A nanobody against a WbqC-like protein

Consider a leucine on a helix, with tyrosines close by and charged side chains a turn or two along. It sits in the middle of the site we are looking at, on a WbqC-like protein from an unclassified member of the Bacteroidota. Our binder is a nanobody, and every structure and change in binding you will meet is a computed prediction, with nothing measured.

Here is the target: MIILSSHYLPCIEWFRALLSEQDVIIDIHEHFLKQTYRNRANILSSNGKLALSIPVKKFANHTPIVDIKIENGFPWQHQHWQAIVSAYNSAPYFLYYQDYFKPLFEKEFTSLVEWNTELLKVCLKLMKLDLSIQYSDNYYKCMSDDVDYRMLISPKNKEEVITPTYHQVFSEKLLFEPNLSIVDVLFNHGPRWKEFL

And here is the starting nanobody: EVQLVESGGGLVQPGGSLRLSCAASGSTFDILIMAWYRQAPGKGRELVAGISSKGRTNYADSVKGRFTISRDNAKNTLYLQMNSLRPEDTAVYYCAFLILDLSTDEYYDYWGQGTLVTVSS

Predicted starting complex, target first:
Amino acid sequence: MIILSSHYLPCIEWFRALLSEQDVIIDIHEHFLKQTYRNRANILSSNGKLALSIPVKKFANHTPIVDIKIENGFPWQHQHWQAIVSAYNSAPYFLYYQDYFKPLFEKEFTSLVEWNTELLKVCLKLMKLDLSIQYSDNYYKCMSDDVDYRMLISPKNKEEVITPTYHQVFSEKLLFEPNLSIVDVLFNHGPRWKEFL
Amino acid sequence: EVQLVESGGGLVQPGGSLRLSCAASGSTFDILIMAWYRQAPGKGRELVAGISSKGRTNYADSVKGRFTISRDNAKNTLYLQMNSLRPEDTAVYYCAFLILDLSTDEYYDYWGQGTLVTVSS
């Protein structure tokens, strides 16, 4: 069993684990951790790597991620969408793919997991993947044959992620940025996304 | 199978105009994006302009206000009206289509072979 966390616009590494041909469970009853991909996604802007962080309401220690609420008192959806448009307006496939993402950024969400899940469904639809994603009912206890990514796929992990290089919007000005949100691959390469995982 | 045929390239003086076209042949597909790319000598291929099936457009900053992209859905044809041409616009221009193949329910991208545009006095 591959064990994943619920992530915001998950990175390439997360998708490689999802698509490893093993059974996958997303643990939505794990405790939420700040400053992780659970509420943060990295994209490539004209000024370099940009973290989009979803503000969350105050929560107690040991709060399951399924109980984490989004702080909608900030215009974060508008800010994140404008950042995505600015970063990817020149990407070949954004012109069409944006119509699948934009409605979600115009609709209010209170649950972080629900938000992450709806965005994941859009990614899978555009990738033409028909996956049955299993979600935990309780904290998933890791067994000896499981591969647990909940603490390994993190913006704090400085271990090199070995992925193919590919064209990014600002490659004329910026060095290649590995392991960004999957949307970087989708917006630049569309149906050829498999080549870059 | 989809085949893309480009036309309209040529030699033009600075300040002149050209109209490029690209027609798709074939059936059983939806054309989701039509786009023009260009590749100048010694440079990578860059997006010039794109247009979606819903009419949404984008343009490279270097061509905004000078180039106009349009599509004729009845003829599966893409156009690029290029006005106020500059020597920097000299490149091979490629059309590219993103399609949904209705028989396979898969996305594919197709490219033309390119048409040369030369802007010089």

Numbering runs sequentially along each chain, with no antibody scheme. That leucine is the target's Leu95, and its helix also carries Tyr96, Gln98, Asp99 and Lys102. The target's loops supply Asn89 through Tyr93, Lys128, Pro191 and Arg192. Every swap is in the nanobody, and each variant is compared with the parent sequence, the best design up to that point.

We begin with Leu32Phe in CDR1 and Asp109Trp in CDR3. Predicted binding is much weaker, with no reliable docking. In the parent, Leu32 rests against the target's Tyr96, while Asp109 hydrogen-bonds to the target's Tyr93 and forms a salt bridge with Arg192. Tryptophan has no carboxylate to offer either partner, though the bulkier ring at 32 may also matter.

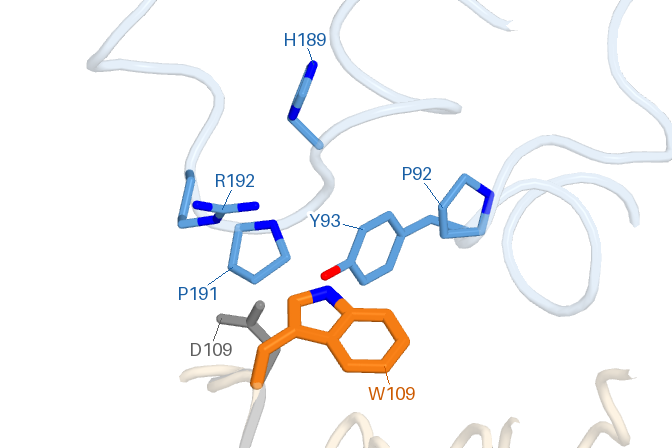
Asp109Trp overlaid on the parent's pose near target Tyr93 and Arg192, with the old side chain gray, the new one orange and target residues blue. Each close-up shows one of several predicted models, with close polar atoms joined by dashes; the text goes by what most predictions agree on, which may be fewer bonds.

Now take Leu32Phe with Arg56Lys in CDR2 and Tyr108Trp in CDR3. Predicted affinity is far lower, and the placement is uncertain. The parent's Arg56 lies along target Leu95 and Gln98 and pairs with Asp99, whereas its Tyr108 only grazes Pro191. Lysine keeps the charge but lacks the flat guanidinium group, which may be part of the cost.

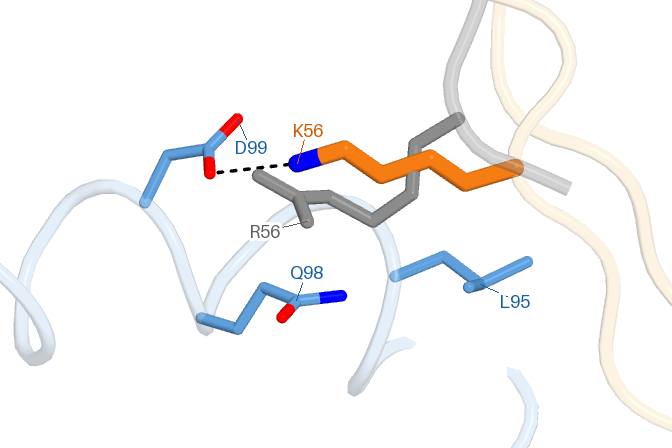
Arg56Lys beside target Leu95, Gln98 and Asp99.

The next variant has Ile33Met in CDR1, with Ser52Asn and Asn58Tyr in CDR2. It is predicted to boost binding, and becomes the parent. Met33 keeps isoleucine's contacts with target Tyr93, Leu95 and Tyr96. Asn52 still touches Leu95, as serine did, but adds hydrogen bonds to its backbone and to Asp99. Tyr58 gives up a hydrogen bond to the backbone of target Asn89 and lays its ring against Asn89, Ser90 and Leu95. The nanobody's Lys54 loses its salt bridge to Asp99, so the fuller enclosure of Leu95 and the new bonds plausibly outweigh the losses.

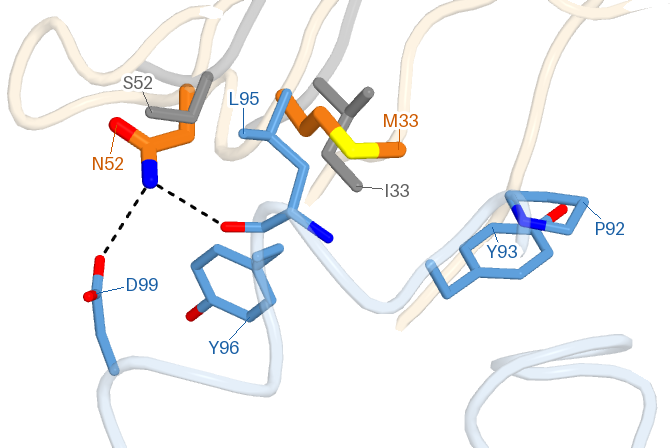
Ile33Met and Ser52Asn with target Tyr93, Leu95, Tyr96 and Asp99.

We then combine Gly50Ala and Lys54Val in CDR2 with Asp105Arg and Tyr107Arg in CDR3. The set is predicted to be strongly deleterious, leaving no trustworthy complex. Gly50 and Lys54 only brush the target, but Asp105 pairs with its Lys128, and Tyr107 covers Leu126, Lys128 and Pro191. Two arginines facing that lysine could well turn attraction into repulsion.

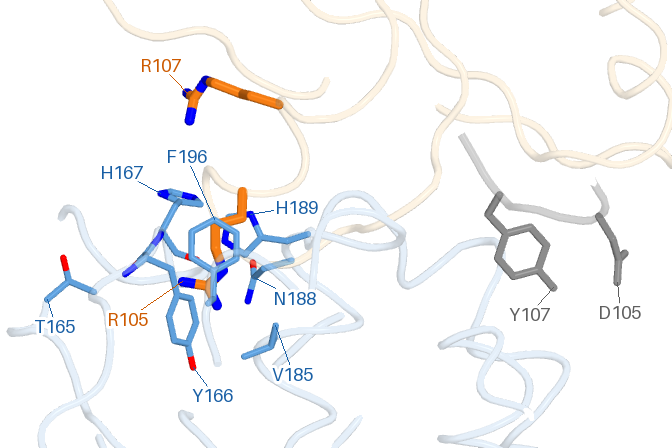
Tyr107Arg and Asp105Arg overlaid on the parent's pose, with target residues including Tyr166, His167, Asn188 and His189.

What about Gly50Thr and Thr57Phe in CDR2, with Leu98Trp and Asp109Gly in CDR3? Predicted binding is far weaker, and no pose is convincing. The first two positions skim target Leu95. The nanobody's Leu98 nestles among target Tyr93, Tyr96 and Pro191, where tryptophan may not fit, and glycine at 109 removes the group that binds Tyr93 and Arg192.

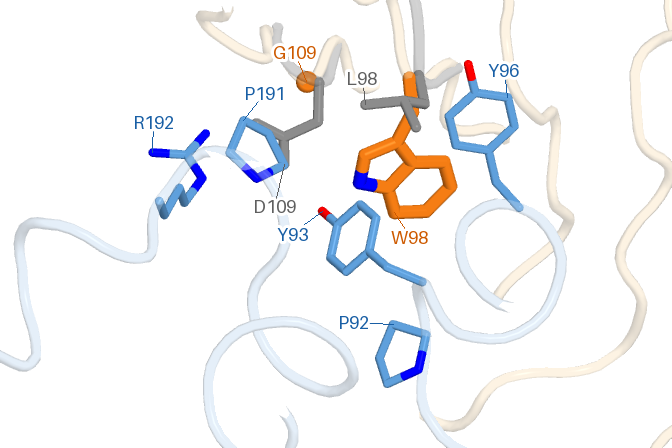
Leu98Trp and Asp109Gly overlaid on the parent's pose near target Tyr93, Tyr96, Pro191 and Arg192.

Another variant brings Leu32Phe, Ser53Ala in CDR2, Thr57Tyr and Tyr107Trp. These are predicted to diminish binding sharply, without a dependable pose. Ser53 and Thr57 have only glancing contacts, but larger side chains also replace Leu32, against target Tyr96, and Tyr107, against Leu126, Lys128 and Pro191. Crowding is a reasonable guess, though we cannot say where.

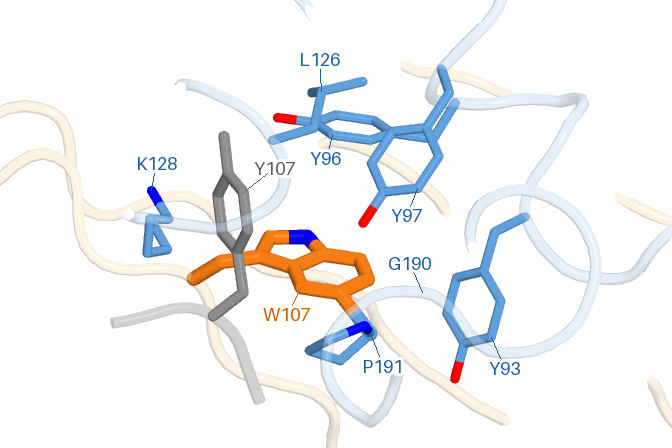
Tyr107Trp among target Tyr96, Leu126, Lys128 and Pro191.

Next come Lys54Asn and Tyr107Ile. Predicted affinity is much lower, and the docking is unresolved. Lys54 hardly reaches target Asp99, while isoleucine offers less surface than Tyr107 spreads across Leu126, Lys128 and Pro191. Those contacts alone do not explain so large a drop.

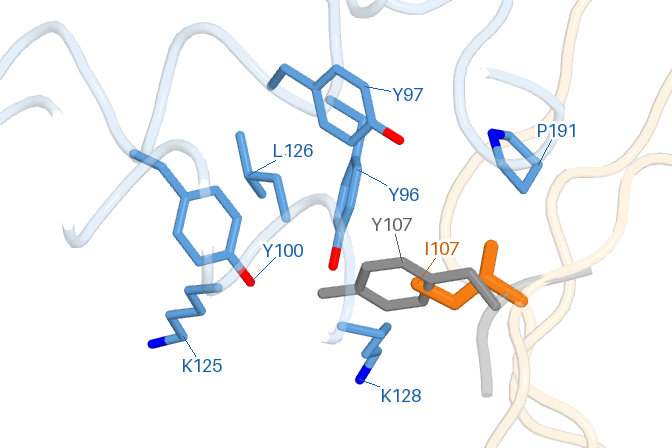
Tyr107Ile near target Leu126, Lys128 and Pro191.

With Leu32Tyr, Lys54Ala, Thr57Trp and Asp109Tyr, predicted binding is again much weaker, and the nanobody has no settled position. Positions 54 and 57 contribute little contact in the parent. The likelier costs are a ring replacing leucine against target Tyr96 and the loss of the carboxylate facing Tyr93 and Arg192.

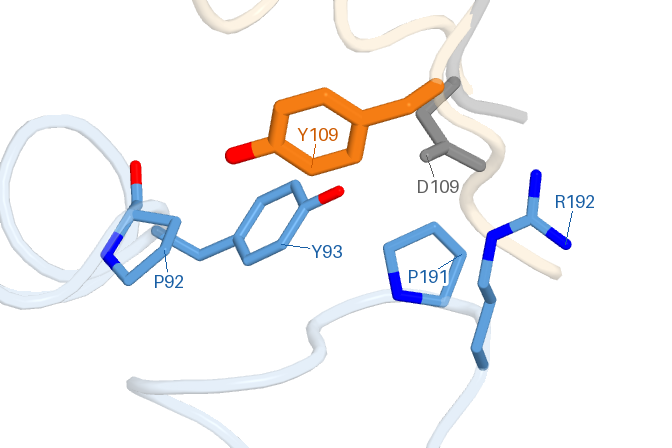
Asp109Tyr overlaid on the parent's pose beside target Pro92, Tyr93, Pro191 and Arg192.

Now Lys54Asn and Tyr107Ile are joined by Ser103Val in CDR3. Predicted affinity is lower than the parent's, though this time we have a pose. Asn54 hydrogen-bonds to target Asp99, and Ile107 holds Lys128 and Pro191 but loses Leu126. The nanobody's framework Tyr37 gains a hydrogen bond to the backbone of target Pro92, while its Arg56 slips off Gln98. Neither serine nor valine at 103 touches the target steadily, so the contacts do not tell us why adding this swap softens the loss.

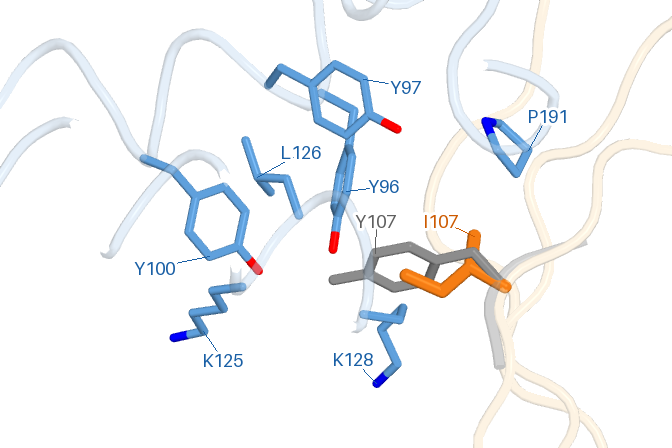
Tyr107Ile with target Tyr96, Leu126, Lys128 and Pro191.

Suppose we pair Lys54Asn with Leu100Asn in CDR3. This is predicted to be beneficial, and both swaps pass into the parent. Each replaces a marginal contact with a hydrogen bond, Asn54 to target Asp99 and Asn100 to target Lys128. An amide can donate to a carboxylate or accept from an amine, which probably suits these charged edges of the site.

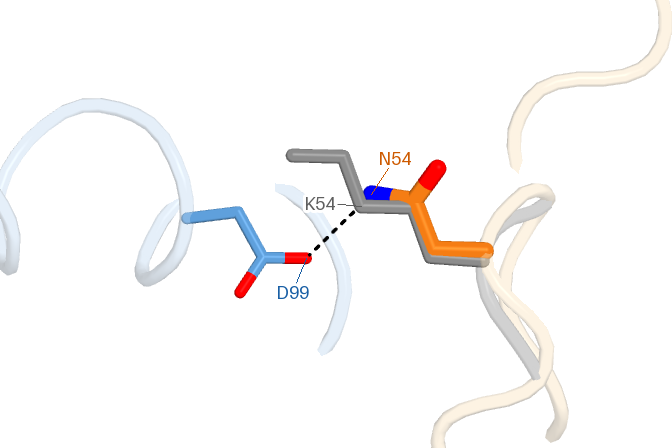
Lys54Asn beside target Asp99.

Then we have Ile99Val, Ser103Val, Tyr107Ile and Asp109Glu, all in CDR3. Predicted binding is stronger, and this variant takes over as parent. The nanobody's positions 99 and 103 make no lasting target contact, before or after. Ile107 meets target Lys128 and Pro191, where tyrosine in the preceding parent met Leu126 and Lys128. Glu109 stays against Tyr93 and keeps that hydrogen bond, but loses Pro191 and the Arg192 salt bridge, and framework Tyr37 leaves target Pro92. The contacts do not explain the gain. Notice that Tyr107Ile has now appeared in both losses and a gain, so its value may depend on its neighbors.

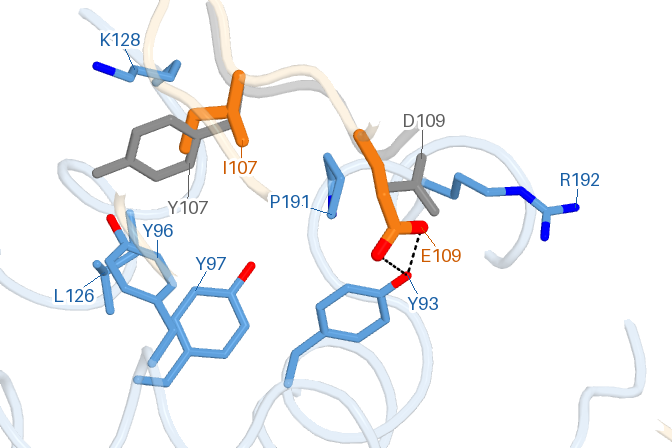
Tyr107Ile and Asp109Glu with target Tyr93, Lys128, Pro191 and Arg192.

Consider Ile51Leu in CDR2, with Tyr58Met and Leu98Ala. They are predicted to diminish binding greatly, and no credible pose emerges. Ile51 scarcely meets target Leu95. Methionine, however, removes the ring lying over Asn89, Ser90 and Leu95, and alanine probably leaves a gap among target Tyr93, Tyr96 and Pro191.

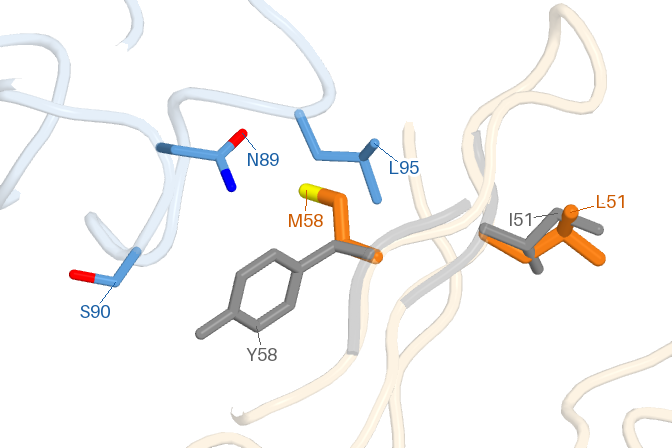
Tyr58Met and Ile51Leu overlaid on the parent's pose near target Asn89, Ser90 and Leu95.

For Arg56Tyr with Asn100Ser, predicted affinity is far lower, with the binding mode in doubt. Tyrosine would spare Arg56's closeness to the like charge of target Lys102, but it cannot form the salt bridge with Asp99. Serine may also be too short to keep Asn100's hydrogen bond to target Lys128.

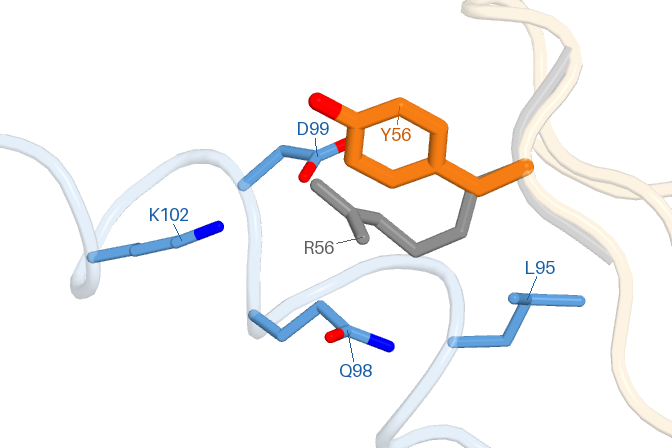
Arg56Tyr overlaid on the parent's pose with target Leu95, Gln98, Asp99 and Lys102.

We turn to Asn52Ser, Arg56Asp, Asp105Glu and Glu109Asn. Together they are predicted to be highly deleterious, and the docking is unreliable. Serine at 52 earlier lacked asparagine's hydrogen bonds to target Leu95 and Asp99, and aspartate at 56 would face Asp99 with the same charge. The other swaps alter the partners of target Lys128 and Tyr93, so there are several possible causes.

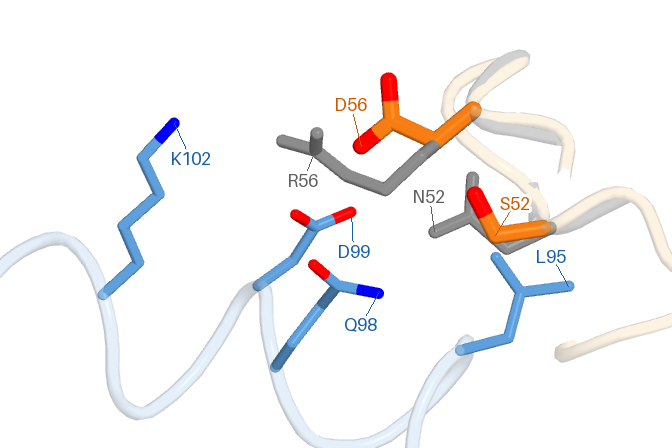
Arg56Asp and Asn52Ser overlaid on the parent's pose near target Leu95, Asp99 and Lys102.

Now take Gly50Lys with Asp105Gly. Predicted binding is much weaker, with no well-defined complex. Gly50 lies just at the edge of target Leu95, where a long, charged side chain may find no room, and glycine at 105 cannot keep the salt bridge to target Lys128.

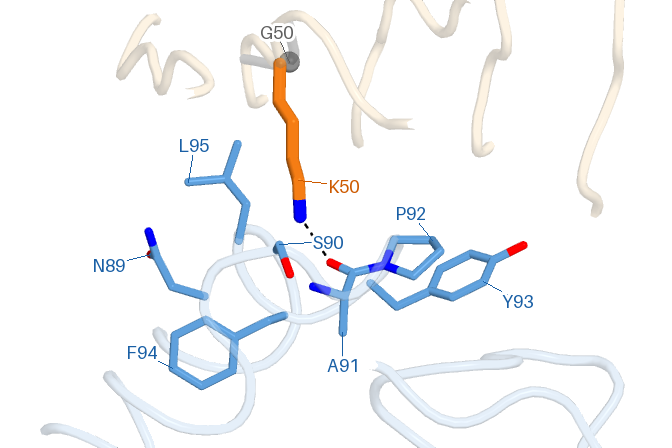
Gly50Lys near target Asn89, Ser90, Pro92 and Leu95.

The best design overall therefore carries Ile33Met, Ser52Asn, Lys54Asn, Asn58Tyr, Ile99Val, Leu100Asn, Ser103Val, Tyr107Ile and Asp109Glu. Its predicted binding is much stronger than the starting nanobody's, and its interface is modelled with confidence.

Here is its sequence: EVQLVESGGGLVQPGGSLRLSCAASGSTFDILMMAWYRQAPGKGRELVAGINSNGRTYYADSVKGRFTISRDNAKNTLYLQMNSLRPEDTAVYYCAFLVNDLVTDEIYEYWGQGTLVTVSS

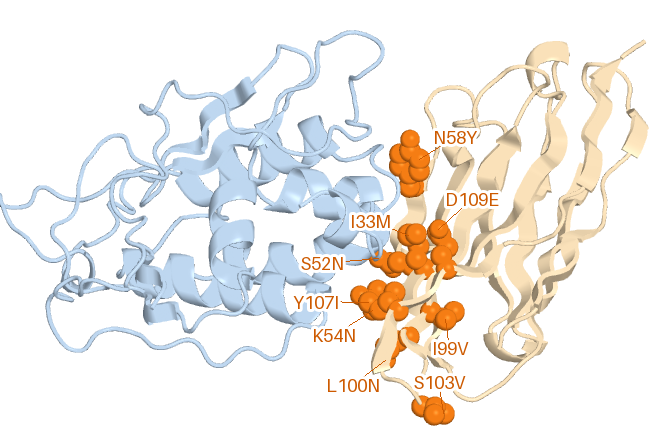
The whole final complex, with the target pale blue, the nanobody pale orange and side chains that differ from the start as orange spheres.

So what does this target want? Because the swaps come in groups, we are reading patterns. The predictions favor flexible, nonpolar side chains at the nanobody's positions 32, 33 and 98, against the target's Tyr93, Leu95, Tyr96 and Pro191, and a tyrosine at 58 over Asn89, Ser90 and Leu95. Around target Asp99, they favor asparagines at 52 and 54 and arginine at 56. Around target Lys128, they favor Asn100, Asp105 and, in this version of CDR3, Ile107. Position 109 does best with a carboxylate that hydrogen-bonds to target Tyr93, while the Arg192 salt bridge appears dispensable.

The predictions discourage aromatic rings at nanobody positions 32 and 57, anything larger than glycine at 50, and replacing Arg56, Leu98 or Asp105. Above all, they favor keeping a snug nonpolar center and giving the target's charged rim hydrogen-bonding or oppositely charged partners.